The target was a SnoaL-like domain-containing protein.

Target sequence: MTDWPTVHENVVRQFRIAWESPAPHAWDGFLDDSVRFVQPMLRDGIGPALWWEEFARTQALLPDLRVEVLRWAGVKENVFIHIRFSATAGGRPLSWEAVDLLKLSPDGRLLFRESFFDSVPPATALLLRPRVWLRWWRSGVGPLTTRRRFLPPIHPTN

Starting binder sequence: MDYLKLLKEFINNPDLVDRYTHEFTEVLKEYIREKIKEYVPTDDEEEIDDVVENLVEVVFESFRQKPKYGRRYEEAMRLLEENGEEEEEEEEE

Predicted starting complex, target first:
Amino acid sequence: MTDWPTVHENVVRQFRIAWESPAPHAWDGFLDDSVRFVQPMLRDGIGPALWWEEFARTQALLPDLRVEVLRWAGVKENVFIHIRFSATAGGRPLSWEAVDLLKLSPDGRLLFRESFFDSVPPATALLLRPRVWLRWWRSGVGPLTTRRRFLPPIHPTN
Amino acid sequence: MDYLKLLKEFINNPDLVDRYTHEFTEVLKEYIREKIKEYVPTDDEEEIDDVVENLVEVVFESFRQKPKYGRRYEEAMRLLEENGEEEEEEEEE
Repeated sequence: MTDWPTVHENVVRQFRIAWESPAPHAWDGFLDDSVRFVQPMLRDGIGPALWWEEFARTQALLPDLRVEVLRWAGVKENVFIHIRFSATAGGRPLSWEAVDLLKLSPDGRLLFRESFFDSVPPATALLLRPRVWLRWWRSGVGPLTTRRRFLPPIHPTN
Repeated sequence: MDYLKLLKEFINNPDLVDRYTHEFTEVLKEYIREKIKEYVPTDDEEEIDDVVENLVEVVFESFRQKPKYGRRYEEAMRLLEENGEEEEEEEEE
């Protein structure tokens, strides 16, 4: 029988630790090889390599991006984490909140992560800061700016 | 035409984007084209068009997805309120 409360606390701790020194490989310790990612503003897909690239692009746009865990809840394989993102763009603060849904294996490996947030505030904040646009364009953050190079692996009929 | 002022109207009233999609897209394109020559160092019209198209799509996609993520976000927050532990240590050192 899986001790889900212990698994949840351990995963949330690892999540916080990764965000203390964020880098593309900071999450490798608990990512399953088959992990699936779904989130606004970034490419959806499968595998740690997708995460490494999408995070590297995010960090190119927002080098000081940080996450604060506000609260969380777990039930069996599912954990919801309410988080606040904070960064600086164009010398000005940028912040928004999200809820991440994590689905876990019994040994605490991440099988699926979906992030839920309204991306209109961060996207429009960047739109109103033209000083950031060269960095934004070069980062490739966004489905179209990452264009055909970041086509989701499973969208042949879209 | 004051495209920034018009753009801010849509940003402040996001529900209007669904009703006035064509107008929003045109305002967005014109605002971006107005600003791009000041802040992006290129004279290449094809590159300018690429940057405009890319920025328009990122912003438009955010508006298009807002209802989906808004509903799922609110449901997730409700479940957290009913079952979650609040993290008192989110205060900074």

All structures and outcomes described here were computed, and none was measured in an experiment.

The first candidate carried the binder substitutions L28N, L80Y and E90L, and ranked far below the starting design, which remained the incumbent. L28 had touched target L127, L80 had nestled among target W72, A73, F80, H82 and V99, and E90 had lain against target L70, near the like charge of target E68. The candidate could not be placed reliably on the target. Lost hydrophobic contact at 28 or crowding at 80 might have been responsible, but the effects could not be separated.

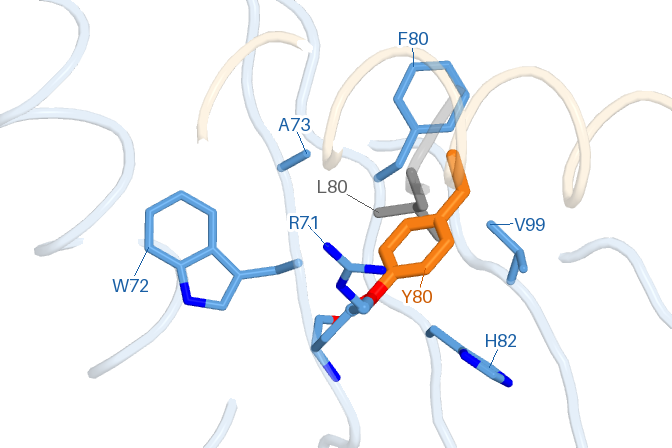
Binder L80Y beside target W72, A73, F80, H82 and V99, with the old side chain in gray, the new one in orange and target residues in blue. Throughout, dashed lines are the polar contacts of just the one model drawn; the description keeps to bonds found in a majority of the models.

Together, L7Q, Y73R and E86I were predicted to destabilize the complex severely and were dropped. In the incumbent binder, L7 met target L127, Y73 covered target A98, V99 and F116, and E86 rested against target R71. No trustworthy bound arrangement emerged. Putting polar or charged groups on hydrophobic patches was a plausible cause, though no single substitution could be blamed.

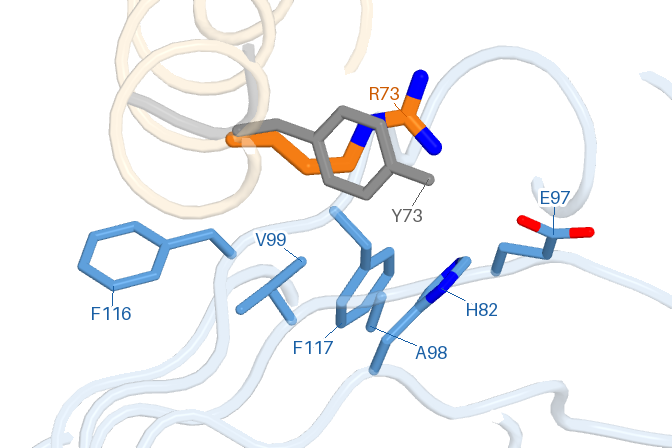
Binder Y73R with target A98, V99 and F116.

A candidate combining L7I, N54L and L80I ranked higher and became the incumbent. Binder N54, in the long fourth helix, had only grazed target W137 and R147, whereas leucine lay against target W136 and W137. I80 kept most of the old leucine's neighbors, exchanging target W72 for R71, while I7 had less contact with target L127. Binder Y73 also gained a hydrogen bond to target E97, and a few nonpolar contacts disappeared elsewhere. Better coverage of the tryptophans may have helped, but the gain belonged to the set as a whole.

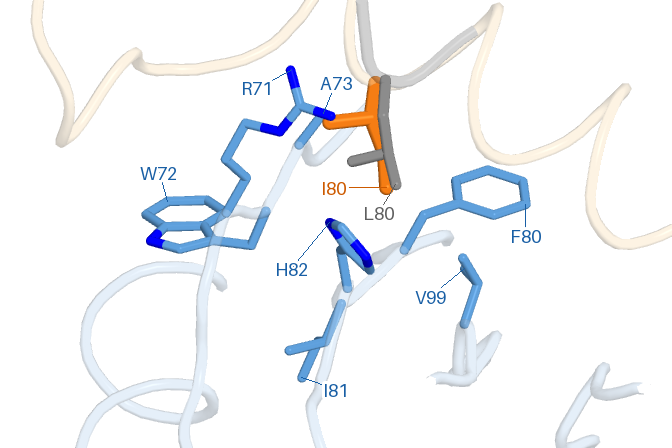
Binder L80I among target R71, A73, F80, H82 and V99.

D50A was predicted to be tolerated, with little change in rank, and the incumbent kept its aspartate. Binder D50 had touched target W137, while the shorter alanine made no lasting contact. That interaction apparently contributed little in this design.

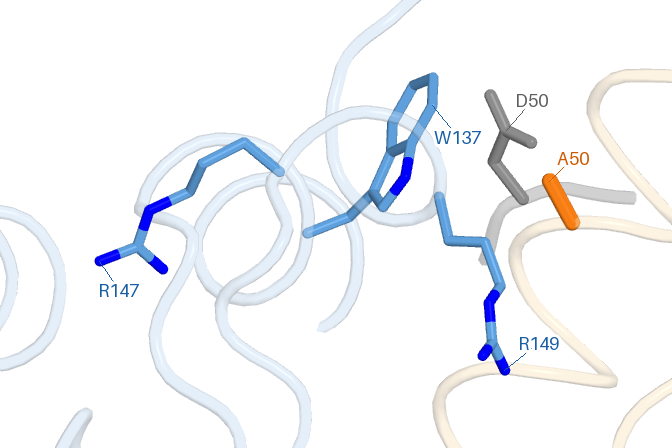
Binder D50A near target W137 and R147.

The combination of Y31E, L54R and L79S was predicted to be highly damaging and was rejected. Binder Y31, in the third helix, had lain against target L127 and W133 and hydrogen-bonded to the backbone of L127; glutamate did neither. R54 kept target W136 but traded W137 for R147, bringing like charges together, and S79 still touched target F80. Losing the tyrosine's interactions was a likely contributor, although the other substitutions may have added to the cost.

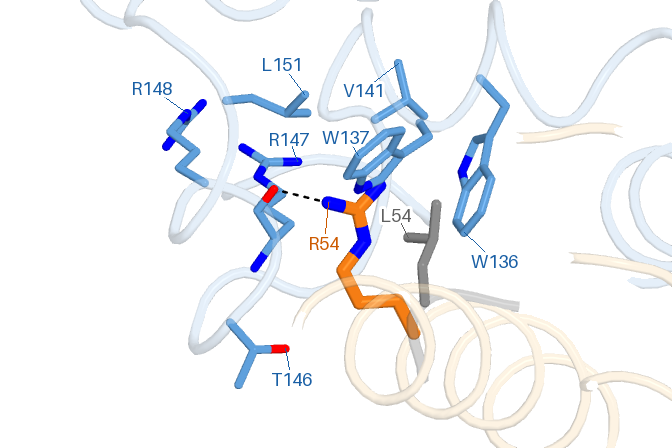
Binder L54R with target W136, W137 and R147.

On its own, Y31H ranked far lower, leaving the incumbent in place. The binder no longer had a dependable position on the target, so new contacts could not be assessed. Histidine is aromatic but shorter and more polar than tyrosine. Like glutamate, it probably could not both cover target L127 and W133 and reach the backbone of L127.

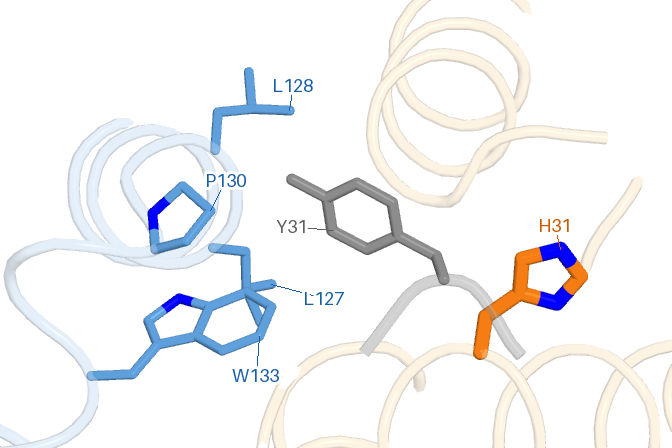
Binder Y31H beside target L127, L128, P130 and W133.

L54H was predicted to strengthen binding, and this candidate took over as the incumbent. Histidine retained the leucine's contacts with target W136 and W137, added target G140 and R147, and formed a hydrogen bond to the backbone of target V141. Elsewhere, binder I7 and F63 regained target L127 and T124, while binder K35 and I36 lost target P130 and W133. The site seemed to suit a compact ring able to lie against tryptophans and also meet a backbone polar group, a pairing that asparagine, leucine and arginine had not provided.

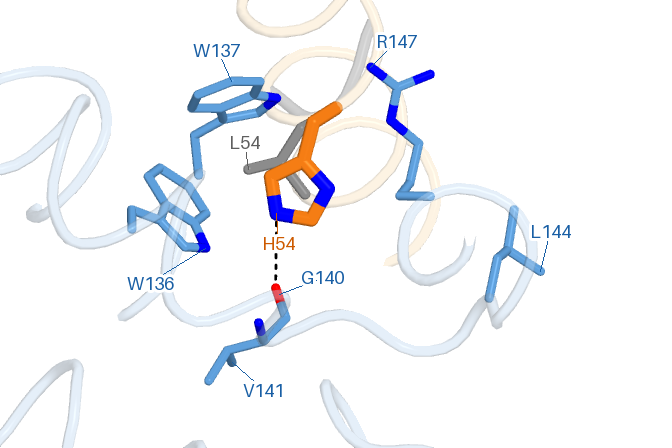
Binder L54H with target W136, W137, G140, V141 and R147.

With L79N, I80L and E88W, the next candidate ranked lower and was set aside. Binder N79 still touched target F80, and position 88 made no persistent target contact as either residue. The restored leucine at 80 picked up target I81 but lost target A73 and V99. Isoleucine may have fitted this patch of strands better, but the added polarity at 79 or the tryptophan at 88 could also have explained the decline.

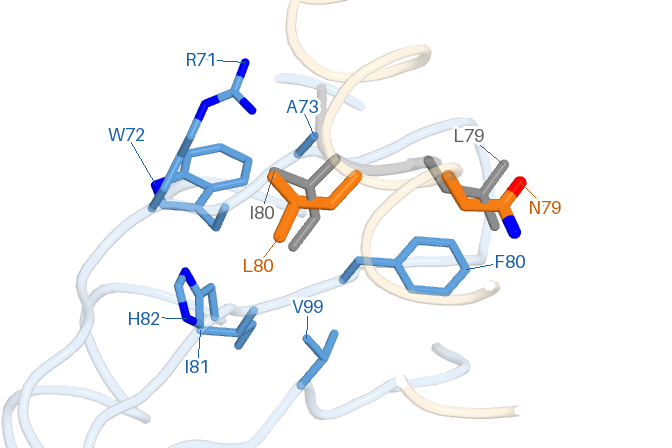
Binder I80L and L79N near target R71, A73, F80, I81, H82 and V99.

L55N, F63Y and E88W were jointly predicted to weaken binding sharply, so the incumbent stood. Binder L55 had contacted both target W133 and W136, but asparagine reached only W136. Y63 kept target V120 and lost T124, and W88 again found no stable partner. Binder Y31 also lost its contact and hydrogen bond with target L127. New interactions, including a salt bridge from binder E81 to target R71, apparently did not compensate for the disturbed hydrophobic surface.

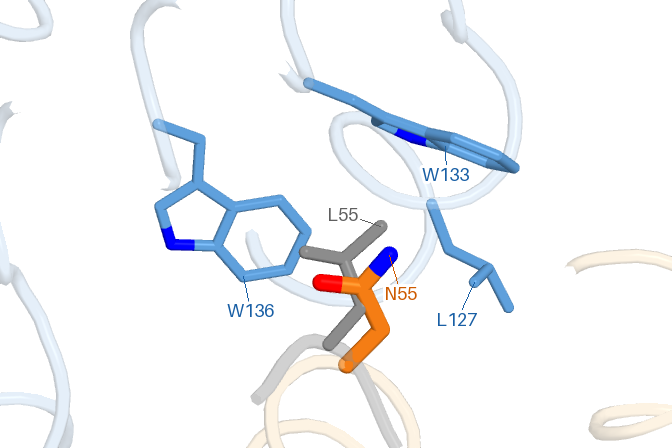
Binder L55N beside target L127, W133 and W136.

Tried alone, F63Y was predicted to destabilize the complex and was not kept. Phenylalanine had spanned target V120 and T124, whereas tyrosine again held only V120. Binder I7 lost target L127, although binder L28 and I11 gained target L127 and L128. The extra hydroxyl may have been hard to accommodate against this target helix, where it found no hydrogen-bond partner.

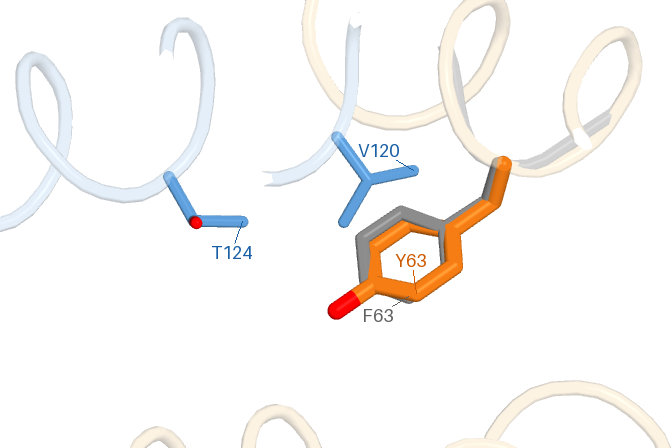
Binder F63Y with target V120 and T124.

L55N by itself ranked far below the incumbent and was discarded. Asparagine again gave up target W133 while retaining W136, and binder I7, V40 and H54 lost target L127, L134 and G140, respectively. This substitution was thus enough for a large loss without F63Y or E88W. A small polar amide was probably a poor replacement for leucine between the nonpolar faces of the tryptophans.

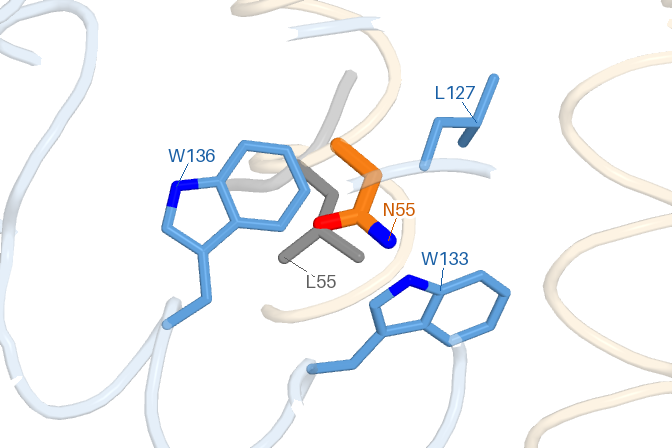
Binder L55N near target W133 and W136.

The rank was essentially unchanged by Y69N, and the incumbent retained tyrosine. Binder Y69 had rested on target P40 and F116, while asparagine merely brushed target P40, F117, D118 and S119. The contacts did not explain why losing the ring cost so little, but this aromatic residue appeared much more dispensable than binder Y31.

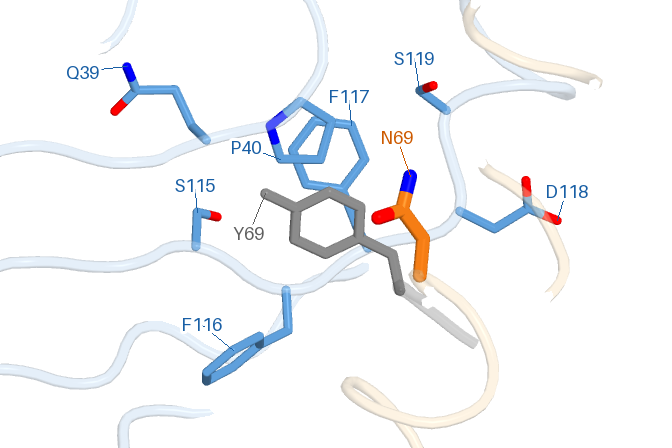
Binder Y69N near target P40, F116, F117, D118 and S119.

A candidate with V40L, L55N and G70V was predicted to be damaging and was not adopted. In a binder loop, L40 extended the valine's contact with target L134 to W133 and W137, and V70 reached target D118 where glycine had had no regular partner. N55, however, only skimmed target L127 and W136, and binder D50 and H54 lost target W137. The drop was smaller than with L55N alone, suggesting that one or both of the larger side chains offered partial compensation.

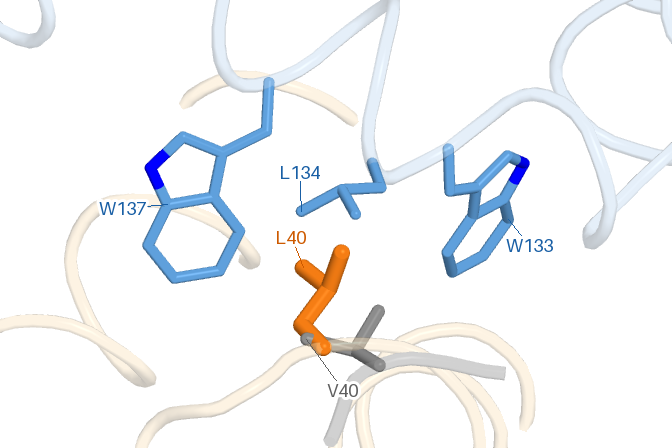
Binder V40L with target W133, L134 and W137.

S62Q was predicted to weaken binding greatly, and serine stayed. Binder S62 had touched target S119 and V120 and hydrogen-bonded to S119. Glutamine preserved all of this and also reached target M41 and A123, so the local contacts alone did not account for the result. Farther away, binder I7 lost target L127, binder Y31 lost its hydrogen bond and binder E47 lost target W137. The longer side chain may have acted as a wedge, shifting the rest of the interface.

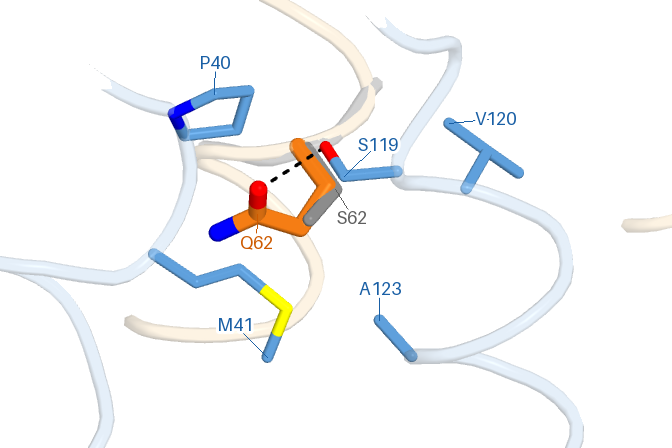
Binder S62Q among target M41, S119, V120 and A123.

E47D, V58I and G84V together were predicted to be neutral, and none was carried forward. Binder D47 still reached target W137, and I58 kept target W136 while exchanging P143 for G142. V84, like the glycine before it, had only marginal contact near target A73. The substitutions at 47 and 58 preserved charge and hydrophobicity, respectively, which fitted the lack of change, though opposing effects could have canceled.

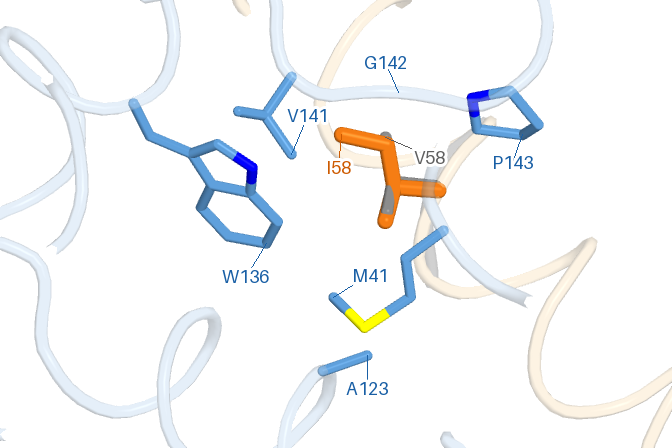
Binder V58I with target W136, G142 and P143.

The candidate bearing S62N, R72K and M77L ranked much lower and did not replace the incumbent. Binder K72 maintained the arginine's salt bridge to target E114 and contact with F116, and L77 met target H82 and V99 as methionine had. N62 kept the hydrogen bond to target S119 but lost V120, and binder I7 and E47 again lost their partners. The resemblance to S62Q suggested limited room at 62, although the asparagine was never tested alone.

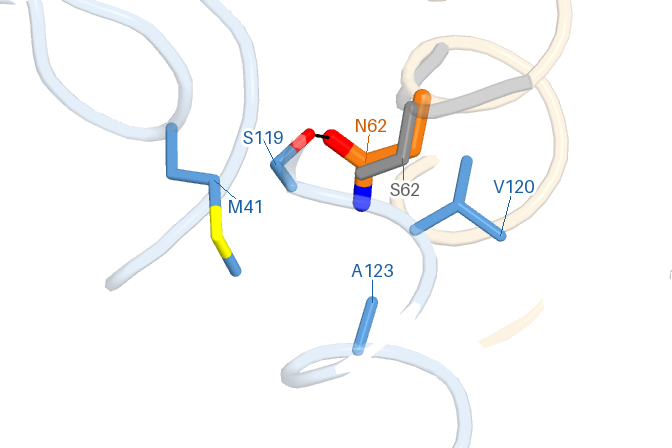
Binder S62N beside target S119 and V120.

A76E was predicted to destabilize the complex strongly and was rejected. Binder A76 had fitted against target F80, V99 and F116, whereas glutamate made only glancing contact with the phenylalanines. The binder shifted on the target, losing the Y31 hydrogen bond and the contacts of its E47 and H54 with target W137 and R147. A larger, charged side chain probably could not be buried in this tight nonpolar site.

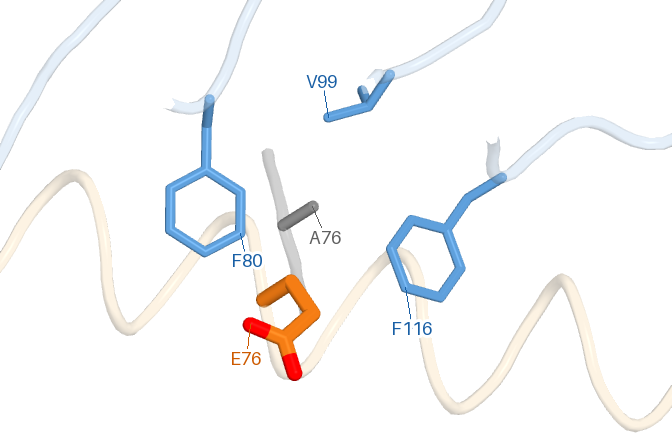
Binder A76E with target F80, V99 and F116.

The best design overall was the incumbent established by L54H. It differed from the starting binder by L7I, N54H and L80I, ranked far higher, and had a confidently predicted interface.

Final binder sequence: MDYLKLIKEFINNPDLVDRYTHEFTEVLKEYIREKIKEYVPTDDEEEIDDVVEHLVEVVFESFRQKPKYGRRYEEAMRLIEENGEEEEEEEEE

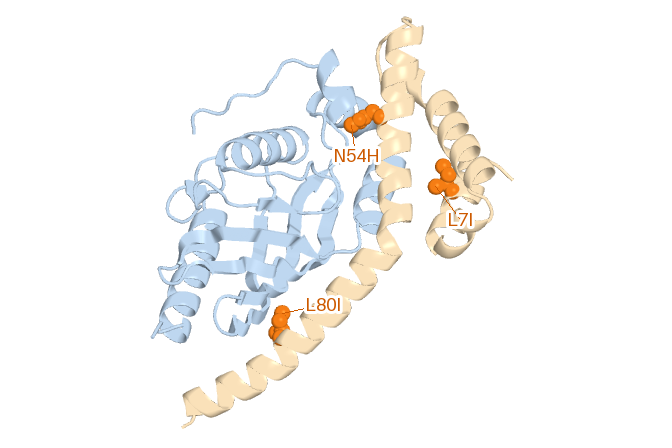
The final complex, with the target in pale blue, the binder in pale orange and the side chains that differ from the start as orange spheres.

Against the target's helical region, the predictions favored tyrosine at binder position 31, covering target L127 and W133 while hydrogen-bonding to the backbone of L127. They favored hydrophobic leucine at 55 against target W133 and W136, phenylalanine at 63 against target V120 and T124, and histidine at 54, which joined contact with target W136 and W137 to a hydrogen bond with the backbone of V141.

Small side chains were preferred at binder 62, where serine bonded to target S119, and at 76, where alanine faced target F80, V99 and F116. Nearby, binder Y73 and I80 covered the target's strands and binder R72 paired with target E114, although these positions were varied only in combinations. Binder positions 50 and 69 appeared more forgiving, with the caveat that D50 was tested before H54 arrived and formed a salt bridge with target R147 in the final model.

The predictions argued against shortening the side chain at binder 31, adding polarity at 55 or 63, enlarging 62 and burying a charge at 76. Extra local contacts were not favored when they came at the expense of the fit around target L127 and the neighboring tryptophans.